# Nanobody variants against elongation factor 1-gamma

The target was the GST C-terminal domain of human elongation factor 1-gamma.

Target sequence: TPEAAAQVVQWVSFADSDIVPPASTWVFPTLGIMHHNKQATENAKEEVRRILGLLDAYLKTRTFLVGERVTLADITVVCTLLWLYKQVLEPSFRQAFPNTNRWFLTCINQPQFRAVLGEVKLCEKMAQF

Starting nanobody, numbered sequentially along the chain: QVQLQESGGGLVQAGGSLRLSCAASGFLFGLFLMGWYRQAPGKEREFVAWIFGPSNTGYADSVKGRFTISRDNAKNTVYLQMNSLKPEDTAVYYCARFEPGIGELIVYWGQGTQVTVSS

Computed backbone of the complex, before any changes:
Amino acid sequence: TPEAAAQVVQWVSFADSDIVPPASTWVFPTLGIMHHNKQATENAKEEVRRILGLLDAYLKTRTFLVGERVTLADITVVCTLLWLYKQVLEPSFRQAFPNTNRWFLTCINQPQFRAVLGEVKLCEKMAQF
Amino acid sequence: QVQLQESGGGLVQAGGSLRLSCAASGFLFGLFLMGWYRQAPGKEREFVAWIFGPSNTGYADSVKGRFTISRDNAKNTVYLQMNSLKPEDTAVYYCARFEPGIGELIVYWGQGTQVTVSS
Repeated sequence: TPEAAAQVVQWVSFADSDIVPPASTWVFPTLGIMHHNKQATENAKEEVRRILGLLDAYLKTRTFLVGERVTLADITVVCTLLWLYKQVLEPSFRQAFPNTNRWFLTCINQPQFRAVLGEVKLCEKMAQF
Repeated sequence: QVQLQESGGGLVQAGGSLRLSCAASGFLFGLFLMGWYRQAPGKEREFVAWIFGPSNTGYADSVKGRFTISRDNAKNTVYLQMNSLKPEDTAVYYCARFEPGIGELIVYWGQGTQVTVSS
């Protein structure tokens, strides 16, 4: 529907504008493709915490981001968050966001995601600089 | 499987410009971290640039200000605009698609395109 399509666009834009920058700032120094800046990392962690909390509240009563099925919204946000979940979101950090975690795990086990991502394992320890 | 095809390499005089292209097949292209590496004879591959999302980019210090990475998601293509080329930029340039591994960066390489900068 036009309303669902508009919601999908909004989530895609949210991933690009709000998730991508702090995710890259936190993760990419640990992979050697960006210089580490301690204050920038701490600001990025705080922003990621805010974003995961927003998602957590939104997903409390929802299985997927838009409607009752996987859409481009879920795919986009999951693929952006994948960098965080595989590199830095250790259990002690991510435990604060149970609805976001449930949603993420649900998505990566769907056929659409498995076809592209294969089996996904989450980090057990935050990646070091 | 995953295929990356570079083009646009060639011979150019110092101070000149080239634009490299990398066509990617069959993906949600706009969601991937993409980039360029290069390898000069007898040396290891070195990082050149990455792009994540529509405009989030990073560069090696040796190319900052001279090279620009960009992407066209409608064409599934990543570009590297190389300006003010120097002989030390001579190398095989590789397009790369990156994936996160546990504590590591997983890289899928293209075939490479030769860039030669004459003095």

Structures and binding effects alike were computed rather than measured.

## CDR2 and its neighbours

The predicted interface of L33A/F52I/V107R was far worse than that of the starting design, the initial running best. Binder Leu33 in CDR1 and Phe52 in CDR2 had both rested against target Phe28 and Trp83, with Phe52 also reaching target Val20, while binder Val107 in CDR3 had no stable contact. The mutant could not be placed reliably on the target, and no single mutation could be blamed.

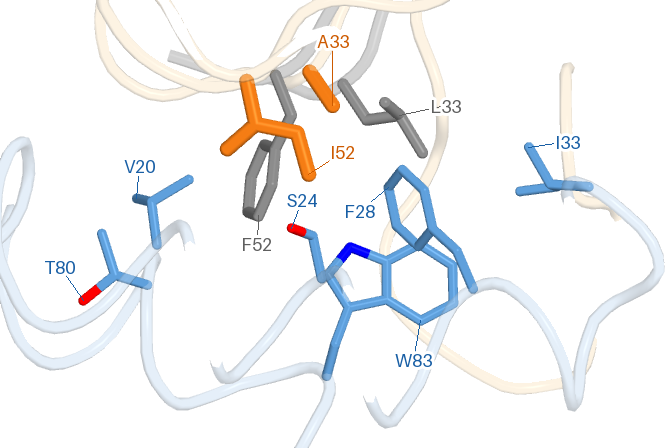
F52I and L33A near target Val20, Phe28 and Trp83, with old side chains in gray, new ones in orange and target residues in blue. These views use one predicted model apiece and draw its polar contacts as dashes; the discussion ignores those that don't recur across predictions.

On its own, F52I pushed predicted binding sharply downward. Isoleucine only grazed target Asp16, Val20 and Trp83 and no longer reached target Phe28, and binder Trp50 lost its hold on target Ile33. New hydrogen bonds from binder Ser55 and Asn56 to target Asp16 apparently could not replace the broad aromatic contact in this background.

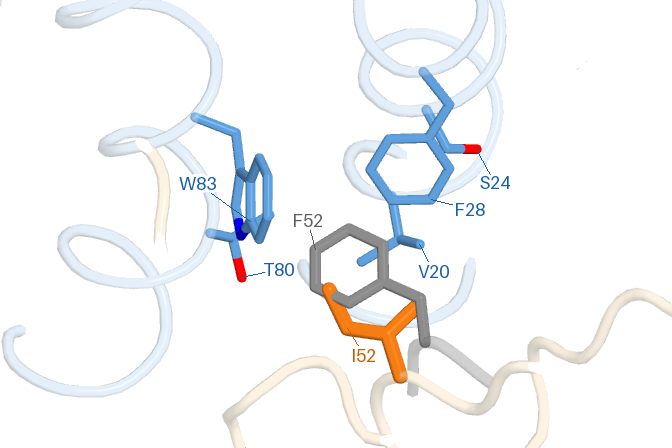
F52I among target Val20, Ser24, Phe28, Thr80 and Trp83.

For N56Y, the computed result was a loss of binding relative to the running best. The CDR2 asparagine had touched target Val20 and hydrogen-bonded to target Ser24; tyrosine lay across target Val20, Pro21 and Ser24 and bonded to Thr25 instead. Binder Trp50, Phe98 and Leu105 each lost a contact, suggesting that the larger ring disturbed the fit elsewhere.

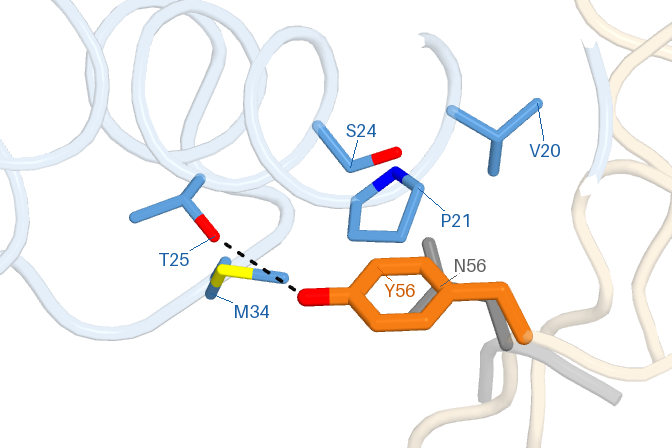
N56Y beside target Val20, Pro21, Ser24 and Thr25.

## The CDR3 and CDR1 contacts

When F98L was modelled, the complex was stabilized, and this mutant became the running best. Phenylalanine at this CDR3 position had pressed against target Trp83, whereas leucine only brushed it. The contacts did not explain the gain, although a smaller residue may have eased crowding around the indole ring.

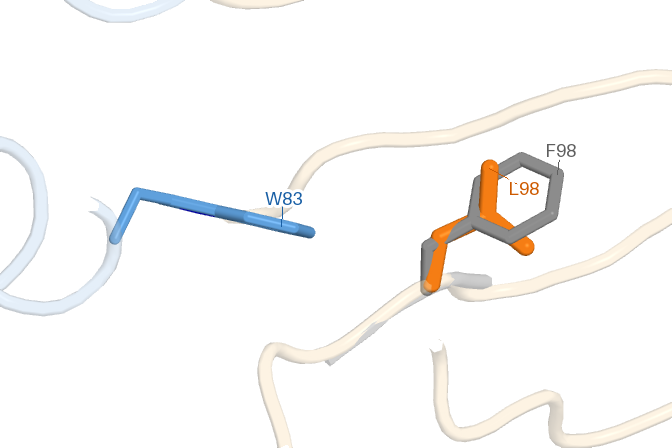
F98L next to target Trp83.

G30R/F52I/I102E registered as about neutral for predicted affinity and was not kept. Binder position 30 in CDR1 had no persistent contact as either glycine or arginine. Binder Ile52 retained only target Val20 from the phenylalanine's patch, and Glu102 in CDR3 kept target Lys121 but lost Lys86 and Leu122. Since F52I alone had been so costly, the accompanying mutations or the inherited Leu98 presumably compensated.

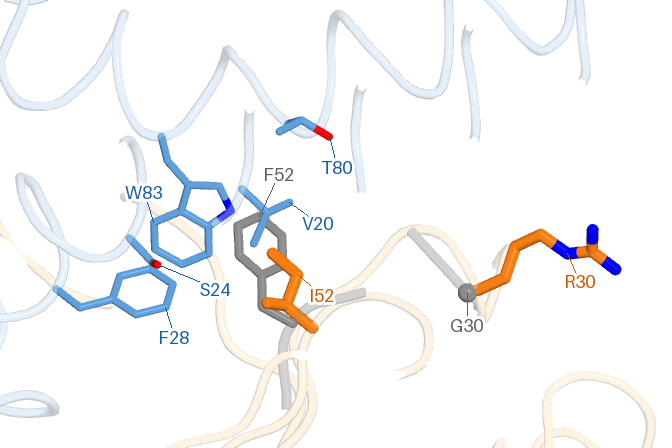
F52I and G30R, shown with target Val20, Phe28, Thr80 and Trp83.

In brief, L31M probably weakened predicted binding. The CDR1 leucine had sat against Ile75, Thr76 and Cys79 on a target helix, and methionine lost the first of these. A branched side chain may have filled this surface better than a flexible, linear one.

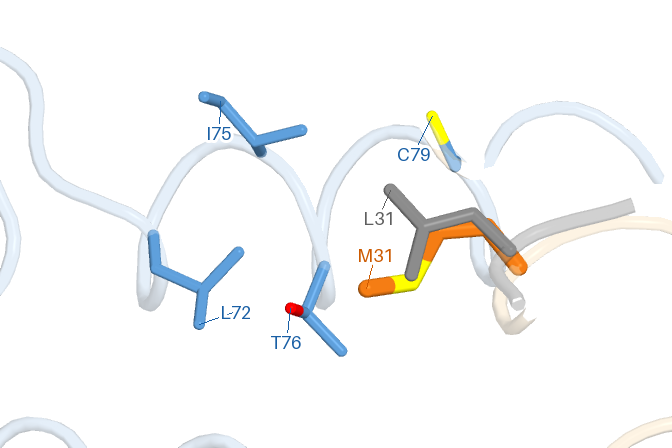
L31M beside target Leu72, Ile75, Thr76 and Cys79.

The modelled interface of F32W/W50T/P100L was far poorer than that of the running best. Binder Phe32 in CDR1 had only skimmed target Val116, but Trp50 in CDR2 had covered target Phe28, Ile33 and Met34 and hydrogen-bonded to the Ile33 backbone. Pro100 in CDR3 had nestled against target Leu82, Trp83 and Lys86, its backbone bonding to the lysine. No dependable bound structure emerged. Removal of the large Trp50 ring was a plausible cause, but it was not tested separately.

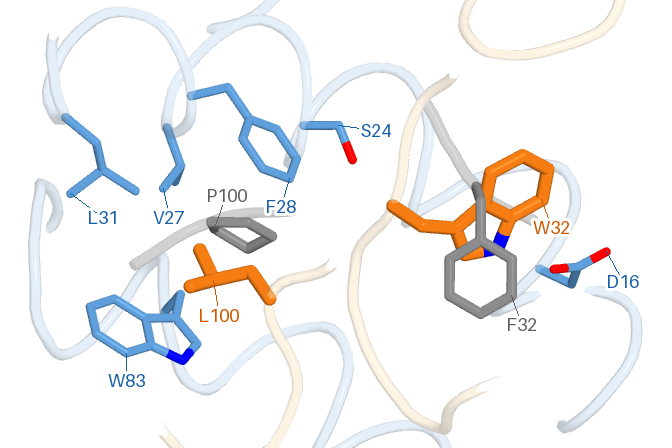
P100L and F32W, with the old binder laid onto the new pose, near target Asp16, Phe28, Leu31 and Trp83.

I102E moved predicted binding upward and joined F98L in the running best. Isoleucine had touched target Lys86, Lys121 and Leu122, while glutamate touched only Lys121. A negative charge plausibly suited this lysine-bearing edge better than a hydrocarbon did. In CDR2, Ser55 and Asn56 also gained hydrogen bonds to target Asp16, at the expense of the bond to target Ser24.

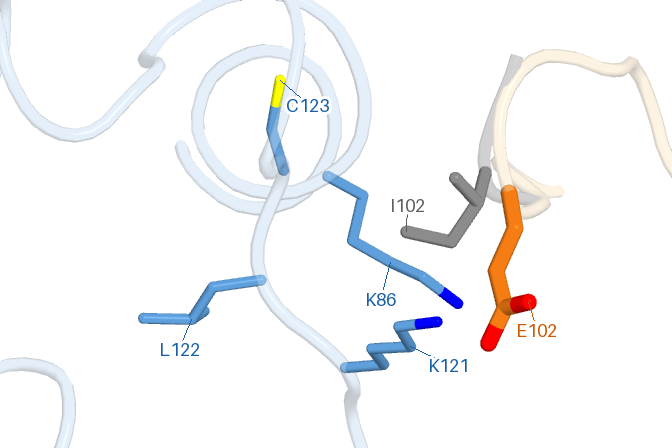
I102E among target Lys86, Lys121, Leu122 and Cys123.

The prediction for E99I was a loss of binding relative to the new running best. Both side chains at this CDR3 position made only glancing contact with target Trp83, so the local contacts offered no explanation. Further away, CDR2 traded its bonds to target Asp16 for the one to Ser24, and binder Asp61 engaged target His35.

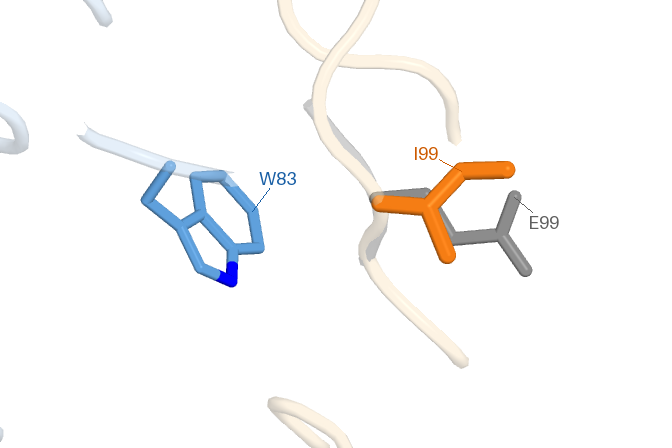
E99I next to target Trp83.

## Around target Asp16 and Val20

Modelling S55R left the stability of the complex essentially unaffected, and serine was retained. Arginine at this CDR2 position replaced the side-chain and backbone hydrogen bonds to target Asp16 with a salt bridge to the same residue, apparently an even exchange of polar interactions.

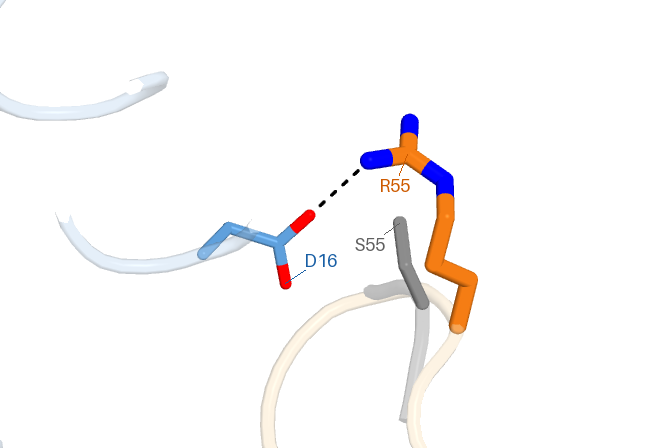
S55R beside target Asp16.

F52V signalled a large loss of predicted affinity. Valine still touched target Val20 and Phe28 but fell short of Thr80 and Trp83, and binder Ser55 lost its backbone bond to target Asp16. The side chain was probably too small to bridge the helical surfaces that phenylalanine had spanned.

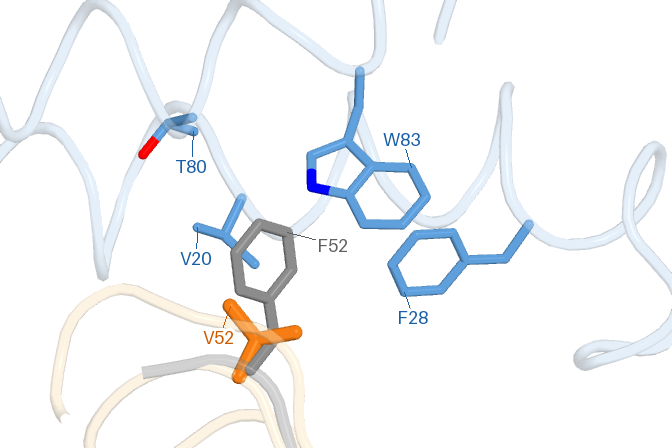
F52V among target Val20, Phe28, Thr80 and Trp83.

Put simply, G30R/L33A/E104K gave better predicted binding, and all three mutations entered the running best. Binder Arg30 lightly touched target Val12, Asp16 and Thr76, where glycine had made no lasting contact. Binder Ala33 kept target Trp83 but lost Phe28, and Lys104 in CDR3 gave up a backbone bond to target Gln87, merely skirting that residue and target Leu31.

Elsewhere, binder Phe52 and Asn56 engaged target Ser24, binder Leu105 reached target Ile33, and the CDR2 bonds to target Asp16 disappeared. The gain may therefore have come from a subtle reseating of the loops, which could not be credited to any one mutation.

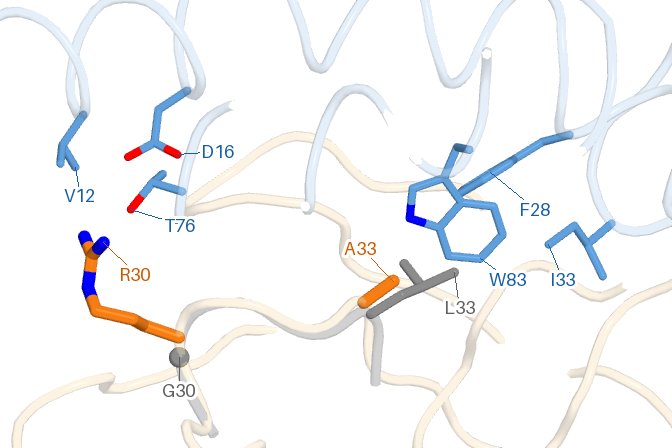
L33A and G30R near target Val12, Asp16, Phe28, Thr76 and Trp83.

The computed interface of L31M/F52Q/E102D fell far below that of the running best. Binder Met31 lost target Thr76, and binder Asp102 kept the salt bridge that glutamate by then made with target Lys121, but not the packing. Binder Gln52 held only target Val20, abandoning Ser24, Phe28, Thr80 and Trp83, while binder Trp50 and Pro54 also shed contacts. A polar amide seemed ill suited to this largely hydrophobic patch, although its effect was not isolated.

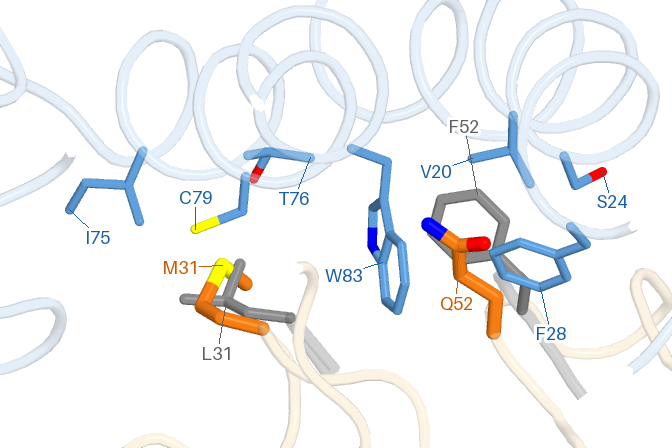
F52Q and L31M near target Val20, Phe28, Ile75, Cys79 and Trp83.

## The flanks of target Trp83

P100I shifted predicted binding in neither direction and was not adopted. Isoleucine preserved the proline's contacts with target Leu82, Trp83, Lys86 and Gln87, including the backbone bond, and added target Leu31. Binder Arg30 gained a bond to target Thr76, but binder Leu31, Trp50 and Glu102 each lost some packing, which may have cancelled the benefit.

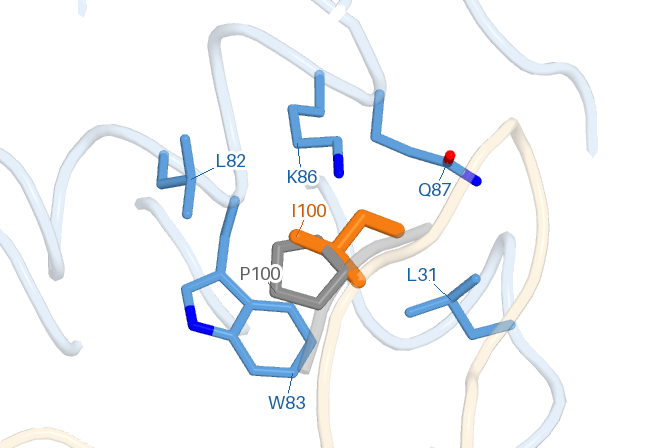
P100I among target Leu31, Leu82, Trp83, Lys86 and Gln87.

For K104S, predicted binding was on a par with the running best, which kept its lysine. Serine restored the backbone hydrogen bond to target Gln87 in place of the lysine's light contacts, while binder Trp50 lost target Met34. A positive charge at this position thus appeared dispensable.

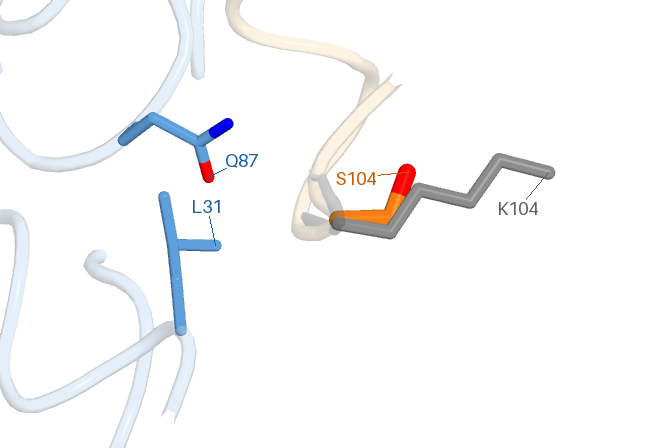
K104S beside target Leu31 and Gln87.

When F52I was modelled in this later background, the complex was about as stable as before, and phenylalanine stayed. Isoleucine held target Val20 and Phe28 but lost Ser24, Thr80 and Trp83, while binder Ser55 and Asn56 bonded to target Asp16. Those bonds had also formed when F52I failed in the starting design, so they could not alone explain the tolerance. The accumulated mutations may have helped isoleucine settle against target Phe28, which it had missed before.

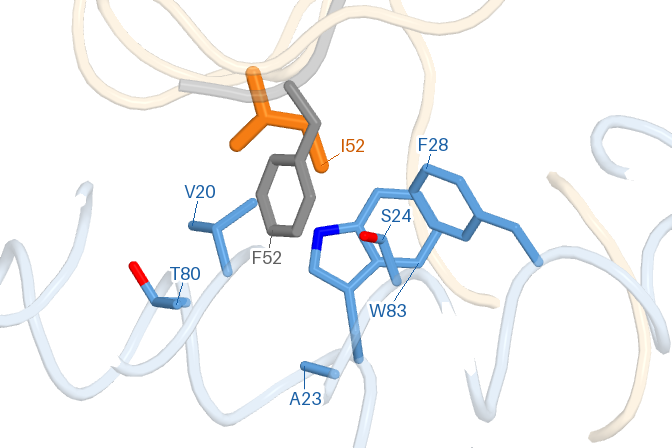
F52I among target Val20, Ala23, Ser24, Phe28, Thr80 and Trp83.

## The interface as a whole

The best design overall carried G30R/L33A/F98L/I102E/E104K. It was predicted to bind far better than the starting nanobody, with a confidently modelled interface.

Final sequence: QVQLQESGGGLVQAGGSLRLSCAASGFLFRLFAMGWYRQAPGKEREFVAWIFGPSNTGYADSVKGRFTISRDNAKNTVYLQMNSLKPEDTAVYYCARLEPGEGKLIVYWGQGTQVTVSS

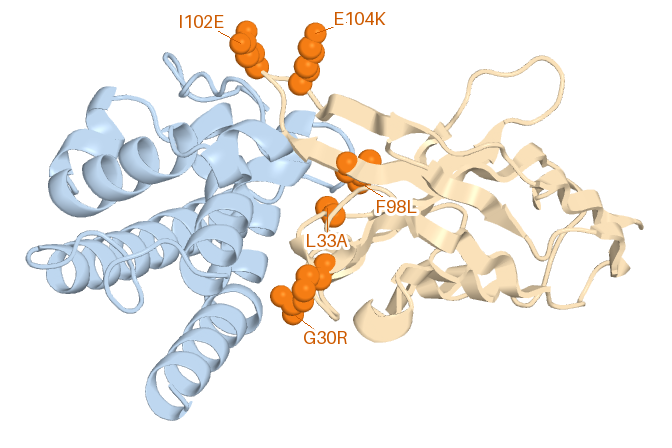
The whole final complex, with the target in pale blue, the binder in pale orange and the side chains that differ from the start as orange spheres.

The predictions favored a hydrophobic core over target Val20, Phe28, Ile33 and Trp83, carried by aromatic side chains at binder positions 50 and 52. Around target Trp83, the aliphatic binder residues Ala33, Leu98 and Leu105 sufficed, with leucine preferred to phenylalanine at 98 and either proline or isoleucine at 100. Leucine was probably the better choice at binder position 31, against target Ile75, Thr76 and Cys79.

At the rim, the predictions favored glutamate at binder position 102 facing target Lys121, a compact hydrogen-bonding residue at 56 near target Ser24, and a backbone bond from binder Gly103 to target Gln87. Binder positions 55 and 104 accepted either serine or a long basic residue, while Arg30, Ala33 and Lys104 were supported only as a group. The changes to avoid were tyrosine at 56, isoleucine in place of Glu99, valine at 52 and, on the weaker evidence of combined mutations, glutamine at 52 or threonine at 50. Isoleucine at 52 was tolerated only alongside other changes, leaving phenylalanine the most dependable choice.